# An antibody Fv against a Legionellales HIT domain-containing protein

The binder covered a largely helical surface of a HIT domain-containing protein from Legionellales. The site ran along a helix near the C-terminus and took in a shorter helical stretch and the neighbouring loops.

Target sequence: MFSIDERILNSSVFVCESRLSTVLVKNDSRFPWLLLVPRVEGVQEITQLSPKQQLVLMEEIDLFSRVLQACCEPDKLNIGALGNIVSQLHIHIVARFKTDIAWPHSVWQPLADSCSYDLQTLEIFIGRIKEQITCLSRPADLLLFPK

Starting Fv: VH: EVQLVESGGGLVQPGGSLRLSCAASGFTFKLYDMNWVRQAPGKGLEWVGEIRNIVKSYTTHYAESVKGRFTISRDDSKNSLYLQMNSLKTEDTAVYYCARKRFEFAPTGKFALVFDPWGQGTTVTVSS VL: DIVMTQTPLSLSVTPGQPASISCKSSQSLLKNPGIIYFNWVLQKPGQSPQRLIYEDSSHDSGVPDRFSGSGSGTDFTLKISRVEAEDVGVYYCMQAVGLPTFGQGTKLEIK

Structure prediction before any mutation:
């Protein structure tokens, strides 16, 4: 039975389920940050997805990248799948700003202590994400989209 | 490049009508609320009104000074914002700017509501 | 409508010296704590308005580090640590808690 690693769940907030992935916001106020977790049991690497699943994943990366861009107009996106700590396959989509604490370096390095969003700020940000999903997605792109 | 360009300004008599346009490029227009702001000669900035995006059902709001006389509309397929001005008065003489309302992520983890970009403006003169 | 009151309305500064502009709102601009509804707008001579900074300044945002914003609730301040010739223009505060409104403007000139 598929389940998301507790360490992902404990550090992030649910947004929606797309065709392949569960979409979450990482609760780290230093960066606007989405996680896509493909709902495929036992998968740790993109190469373990079928060719069809890889195509769907790429479509979802594109969609949610455009959602994040519309939410905050970053200078760059950083997109990666690491898995050195949490081995379950999950895709990071991170909005980067020339003013952010890590610029020009990656966010996947030792940094100063992370900070959670204030709860009201996080709710507003998730609301903005959902607004942009509504504008940019087709009904067929989503399986679960609570308002 | 993100850009807004106003057009349609001119000379009109009191009681007349005029339609302004604002052409948007370099961004996904349909995602954003849009605003009109005016500046009378030698005066400061005065907000005229807004139109929300499709998620907010294109709802409009107006400054009291123009309510009932001005109508804001948009055509997302043409990336265009419009201002229909009826029953014009001499006090409506101004440079009219369109502006995009957007959120900006702050280093503190908050979001700022800003008008960015602004167009170059188009001049409306209401005179006998 | 929320009234935004700027002081001073005109400011003449020697190059390299600091400048400070105050803006006071008739109502608190605290609505959603995760949203900043206040910002400064600059109109350089012969140009359209352009966004400048919001409540707090942002490094490397395309706005020089010499500009800083502070304040909360009803009282806001824009400071320029060292005024340069390119800083000439009219500075407006604005709010978007309710229907947007602007201050009267502060004209900054170089002596």
């Amino acid at each position: 039975m598929f389940s998301i690693d507790e360490r992902i769940l404990n550090s992030s907030v649910f947004v929606c389920e797309s065709r392949l992935s569960t979409v979450l916001v990482k609760n780290d106020s230093r960066f606007p940050w989405l996680l896509l977790v493909p709902r495929v049991e036992g998968v740790q690497e993109i190469t373990q997805l079928s060719p069809k699943q890889q195509l769907v994943l790429m479509e979802e990366i594109d969609l949610f990248s455009r959602v994040l861009q519309a939410c905050c107009e970053p200078d760059k996106l950083n997109i990666g799948a690491l898995g050195n700590i949490v081995s379950q396959l999950h895709i990071h989509i991170v909005a980067r700003f020339k003013t952010d604490i890590a610029w020009p370096h990656s966010v996947w390095q030792p940094l100063a202590d992370s900070c959670s969003y204030d709860l009201q700020t996080l709710e507003i940000f998730i609301g903005r994400i959902k607004e942009q999903i509504t504008c940019l997605s087709r009904p067929a792109d989503l399986l679960l989209f609570p308002k | 490049e993100v850009q807004l360009v106003e057009s349609g300004g001119g000379l009109v008599q009191p009681g007349g009508s005029l339609r302004l346009s604002c052409a948007a490029s370099g961004f996904t227009f349909k995602l954003y609320d849009m605003n009109w702001v005016r500046q009378a000669p030698g005066k400061g900035l005065e907000w005229v009104g807004e139109i929300r995006n499709i998620v907010k059902s294109y709802t409009t709001h107006y400054a009291e000074s123009v309510k009932g006389r001005f109508t804001i509309s948009r055509d997302d397929s043409k990336n265009s914002l419009y201002l229909q001005m009826n029953s014009l008065k001499t006090e409506d003489t101004a440079v009219y700017y369109c502006a995009r309302k957007r959120f900006e992520f702050a280093p503190t983890g908050k979001f700022a509501l800003v008008f960015d970009p602004w167009g170059q403006g188009t001049t409306v003169t209401v005179s006998s | 409508d929320i009234v935004m009151t700027q002081t001073p309305l005109s400011l003449s500064v020697t190059p390299g010296q600091p400048a400070s502009i105050s803006c006071k709102s008739s109502q608190s601009l605290l609505k959603n704590p995760g949203i900043i509804y206040f910002n400064w707008v600059l109109q350089k001579p012969g140009q359209s308005p352009q966004r400048l900074i919001y409540e707090d300044s942002s490094h490397d945002s395309g706005v020089p580090d010499r500009f800083s914003g502070s304040g909360s609730g009803t009282d806001f301040t824009l400071k320029i640590s060292r005024v340069e010739a390119e800083d000439v223009g009219v500075y407006y505060c604005m709010q978007a808690v309710g229907l947007p409104t602007f201050g009267q403007g502060t004209k900054l000139e170089i002596k």

All structures were predicted, and every effect on binding was computed from them rather than measured. The prefixes H: and L: mark the binder's heavy and light chains, and residues without a prefix belong to the target. Numbering is sequential along each chain and follows no antibody scheme. Each mutant was built on and compared with the working design, the best one up to that point.

## CDR-H3 and the edges of the site

The first mutant changed F to Y at position H:111, and predicted binding was far weaker. H:F111 had rested against T121 and F125 on the long helix, whereas the tyrosine variant could not be placed reliably. Tyrosine adds only a hydroxyl, so the site may lack either room or a hydrogen-bond partner for it. The starting Fv remained the working design.

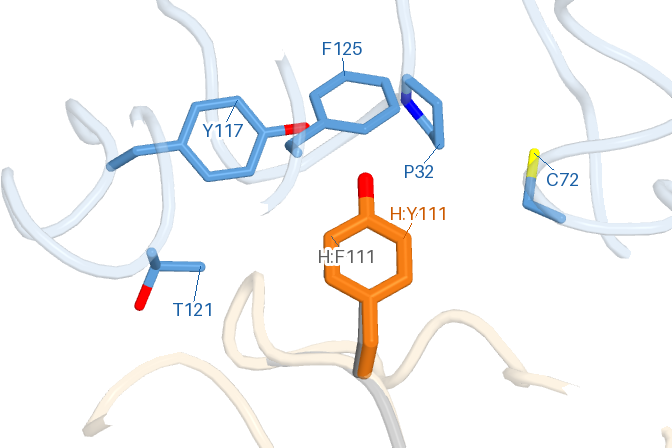
F to Y at position H:111, laid onto the earlier pose, with the old side chain gray, the new one orange and target residues P32, C72, Y117, T121 and F125 blue. The close-ups each come from a single predicted structure, whose polar contacts are dashed; the text follows the consensus of the predictions, so the two can differ.

K to V at position H:30, together with D to Q at position L:60, came out behind in the prediction. Both side chains at H:30 only grazed C135. L:D60 had lain against K98, while the glutamine just reached T99. Removing a negative charge beside a lysine may have been costly, but the two mutations were not separated.

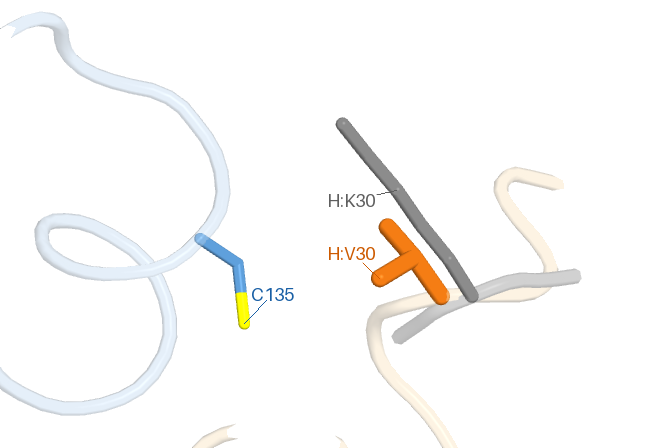
K to V at position H:30, beside C135.

Pairing N to M at position L:32 with H to F at position L:59 was predicted to be neutral. Methionine kept the contact with I124 and added Q120, and either ring at L:59 merely brushed T99. The more hydrophobic pair brought no evident advantage and was not kept.

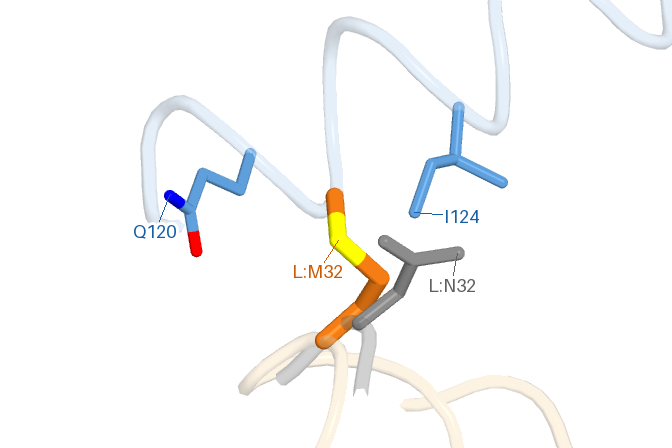
N to M at position L:32, with Q120 and I124.

With F to M at position H:105, predicted affinity decreased sharply. The phenylalanine had nestled among the loop residues R30, P32 and F97, and the mutant gave no dependable binding pose. A flexible methionine, though hydrophobic, probably could not replace the broad, flat face of the ring.

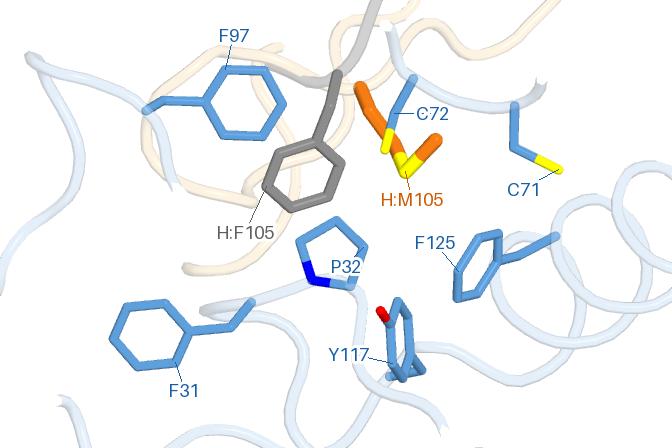
F to M at position H:105, among target residues including F31, P32, F97 and Y117.

## Along the C-terminal helix and nearby loops

E to Q at position H:104 plus I to L at position L:35 came out ahead in the prediction and became the working design. The glutamate had made no consistent target contact, and the glutamine lightly touched F97. Leucine sat against I124 as isoleucine had, and H:R102 lost its salt bridge to E73. These contacts did not explain the improvement or assign it to either mutation.

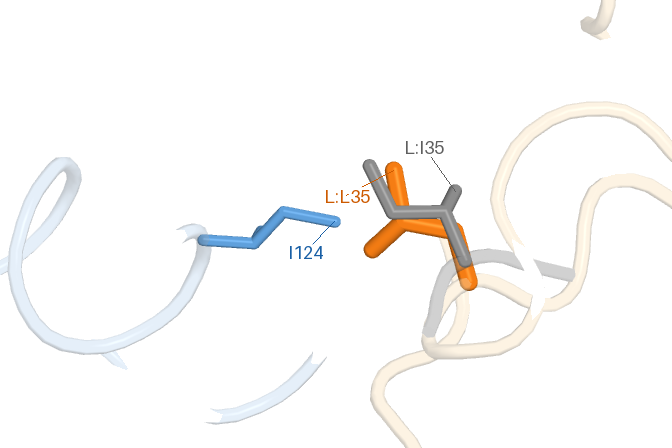
I to L at position L:35, next to I124.

V to A at position H:55 was predicted to be beneficial and was carried forward. Valine had contacted E131, T134 and C135, and alanine retained the first two. H:N53 now met C135, and H:L31 gained a backbone hydrogen bond to Q132. The smaller side chain may have let the loops settle against the helix, outweighing a lost salt bridge between H:K56 and E131 and the approach of the like-charged H:D33 to E131.

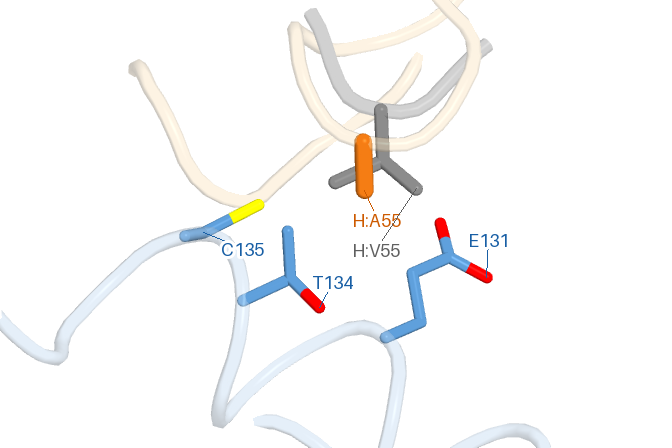
V to A at position H:55, with E131, T134 and C135.

Changing L to F at position L:35 and H to R at position L:59 left predicted affinity about level, and neither was adopted. The phenylalanine reached T121 as well as I124, while arginine gave up the faint contact with T99. Either both effects were small or they cancelled.

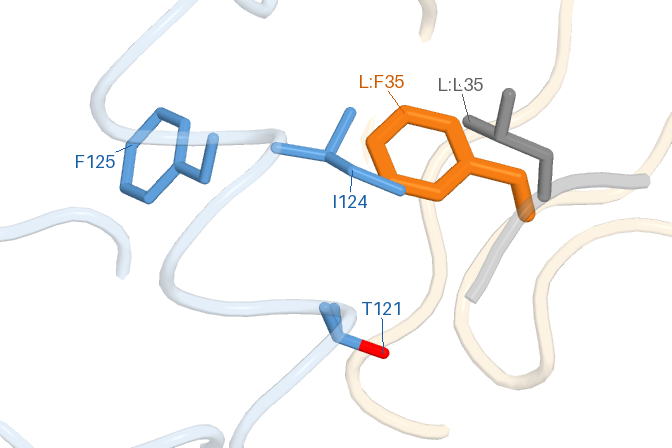
L to F at position L:35, with T121, I124 and F125.

G to T at position H:109 was predicted to be deleterious. Glycine had skimmed S29, Y117 and T121, whereas threonine pressed on S29 alone. A new salt bridge from H:R52 to E131 and a contact between H:F103 and I124 did not compensate. A branched side chain may have disturbed a loop shape that glycine allowed.

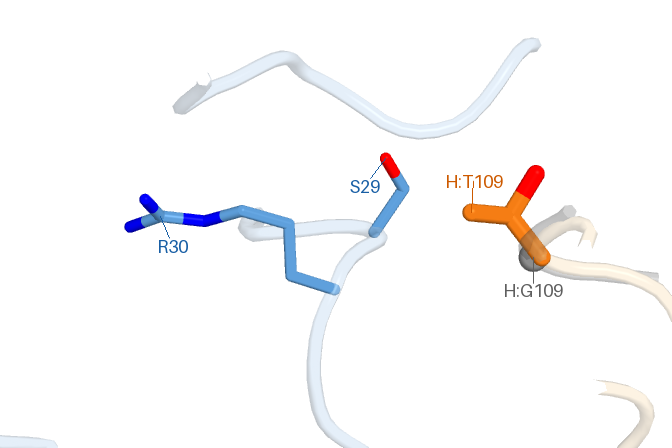
G to T at position H:109, near S29 and R30.

H to Y at position L:59 made no clear difference to predicted binding and was set aside. Tyrosine lay more fully against T99 than histidine had, which suggested that covering this loop residue was worth little.

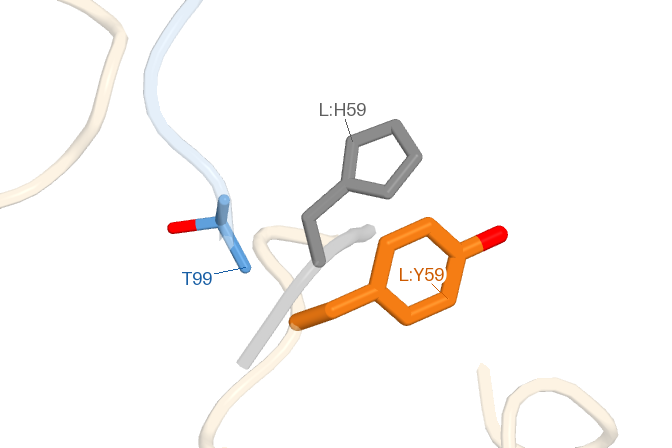
H to Y at position L:59, beside T99.

## CDR-H1 and the light-chain loops

After L to A at position H:31, predicted affinity increased, and the alanine joined the working design. Leucine had contacted A70, C135 and L136. Alanine shed those contacts but kept the backbone hydrogen bond to Q132. The lost packing did not itself explain the gain, although leucine may have been crowding the space between the helices.

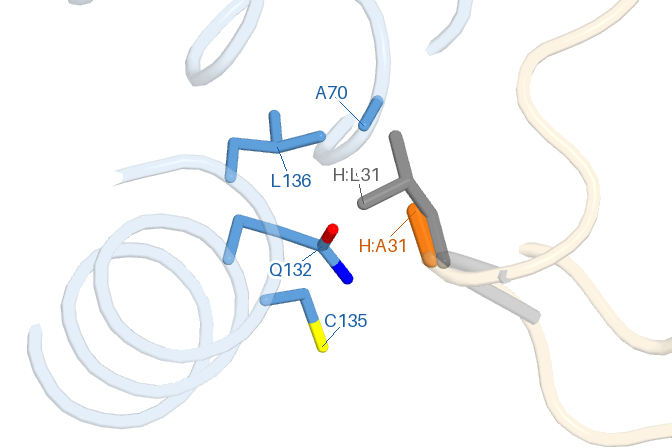
L to A at position H:31, with A70, Q132, C135 and L136.

A mutant combining L to I at position L:35 with H to Y at position L:59 came out even in the prediction and was not kept. Isoleucine still met I124, and this time the tyrosine had no lasting contact. H:P107 gained T99 and H:F111 gained Y117, while L:P33 lost Q120. Since the tyrosine alone had also been neutral, leucine and isoleucine appeared roughly interchangeable at L:35.

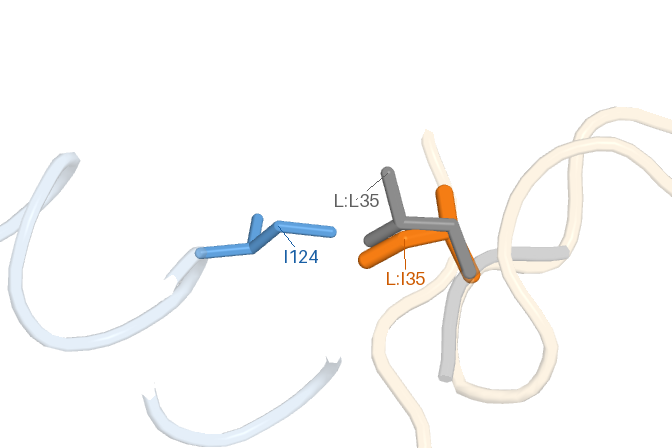
L to I at position L:35, next to I124.

K to S at position H:30 with A to L at position L:96 was predicted to be neutral. Serine, like lysine, only skirted C135 and L136, and neither residue at L:96 engaged the target. The contact of H:K56 with E131 and a backbone hydrogen bond from L:G34 to T121 disappeared at no apparent net cost.

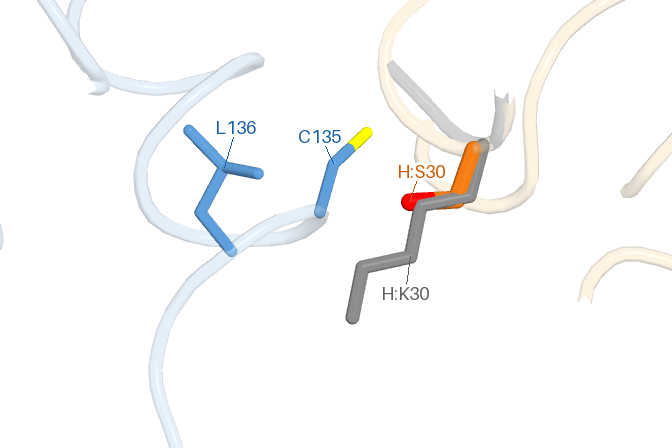
K to S at position H:30, near C135 and L136.

On its own, A to L at position L:96 left predicted binding essentially unchanged, so alanine stayed. The side chain again made no regular target contact, and the bond from L:G34 to T121 was again lost, implying that it contributed little.

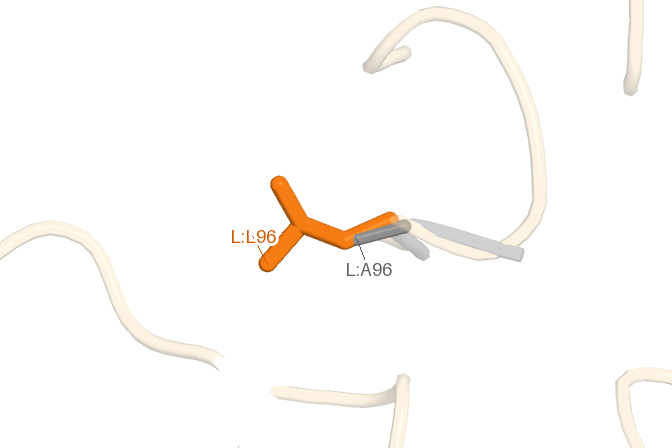
A to L at position L:96, with no target residue close enough to draw.

For A to H at position H:31 together with Q to V at position H:104, predicted affinity was far lower. Histidine kept the backbone bond and lay against A70, Q132, C135 and L136, while valine lost the slight touch on F97. H:R102 regained its salt bridge to E73, but H:Y32 lost packing with A70, H:N53 lost packing with E131, and the L:G34 bond broke. Renewed bulk at H:31 may have displaced its neighbours, though the valine could also have been responsible.

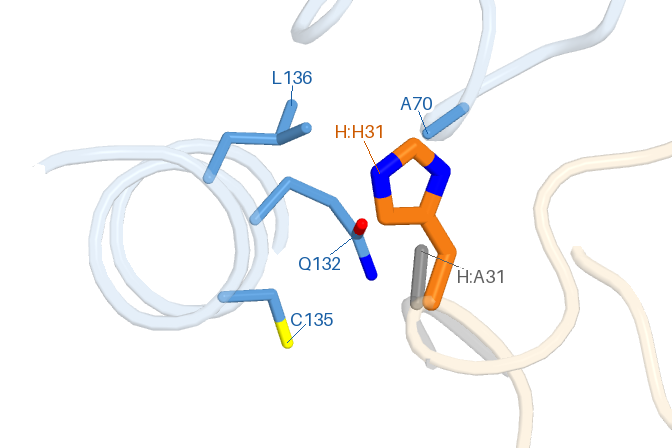
A to H at position H:31, with A70, Q132, C135 and L136.

## The two ends of the long helix

A to L at position H:106 and P to G at position L:33 gave stronger predicted binding, and both entered the working design. Neither residue at H:106 held a target contact. Proline had leaned on Q120, whereas glycine only brushed Q120 and T121. Elsewhere H:F103 gained I124 as L:N32 lost it, and H:F105 reached Y117. The loops may have shifted to seat these aromatic rings better, but neither mutation was tested alone.

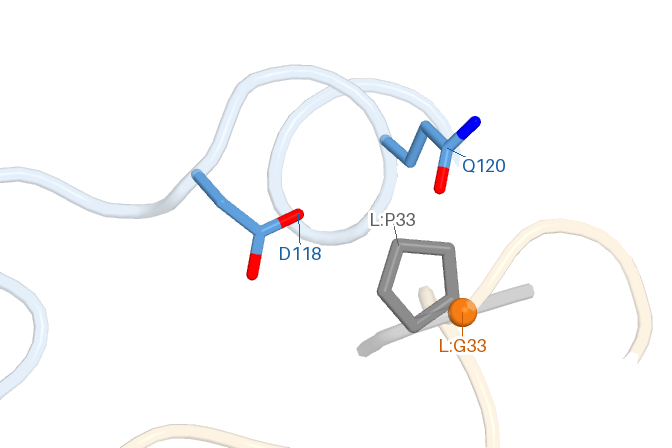
P to G at position L:33, near D118 and Q120.

With K to N at position H:30, predicted affinity held steady, and lysine was retained. Asparagine replaced glancing contacts with a hydrogen bond to the backbone of C135, and H:T28 met L136. A bond at the rim competes with water, which may be why it added so little.

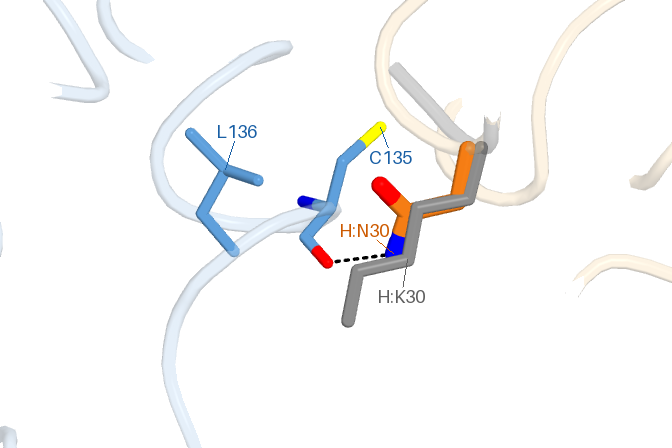
K to N at position H:30, with C135 and L136.

A to D at position H:31, combined with L to I at position L:35, came out far behind in the prediction. Aspartate kept the backbone bond and pressed against A70, Q132 and L136. Isoleucine stayed on I124, but H:F103 lost that contact. Because isoleucine had been tolerated earlier, the likelier cause was a charged group placed against mostly nonpolar neighbours, although this was not isolated.

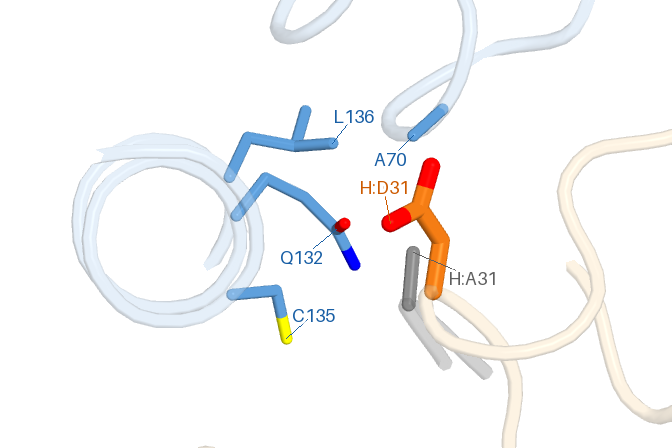
A to D at position H:31, with A70, Q132, C135 and L136.

## The whole interface

The best design overall was the working design carrying H:A31, H:A55, H:Q104, H:L106, L:G33 and L:L35. Its predicted binding was far stronger than that of the starting Fv, and its interface was modelled with confidence.

Final Fv: VH: EVQLVESGGGLVQPGGSLRLSCAASGFTFKAYDMNWVRQAPGKGLEWVGEIRNIAKSYTTHYAESVKGRFTISRDDSKNSLYLQMNSLKTEDTAVYYCARKRFQFLPTGKFALVFDPWGQGTTVTVSS VL: DIVMTQTPLSLSVTPGQPASISCKSSQSLLKNGGLIYFNWVLQKPGQSPQRLIYEDSSHDSGVPDRFSGSGSGTDFTLKISRVEAEDVGVYYCMQAVGLPTFGQGTKLEIK

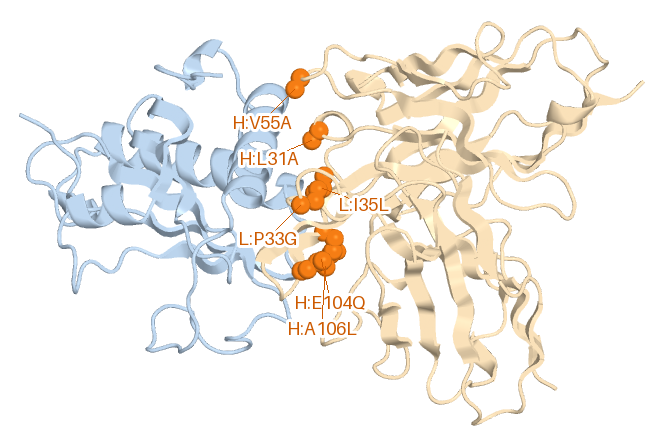
The final complex, with the target pale blue, the binder pale orange and the side chains that differ from the start as orange spheres.

The predictions favored an aromatic core in CDR-H3, with H:F111 on T121 and F125, and H:F105 among R30, F31, P32, F97 and Y117. H:F103 extended that core to I124 and R128, beside a hydrophobic residue at L:35. The main polar contacts, whose binder residues were never varied, ran from H:Y32 and H:R100 to E73 and from H:N53 to E131.

Against the stretch from E131 to L136, the predictions favored small side chains, with alanine at both H:31 and H:55. They also preferred glycine to threonine at H:109. H:Q104 with L:L35, and H:L106 with L:G33, were supported only as pairs.

The changes to avoid, by these predictions, were tyrosine at H:111, methionine at H:105 and probably any bulky or charged residue at H:31. Extra contacts from H:30 or L:59 brought no predicted gain.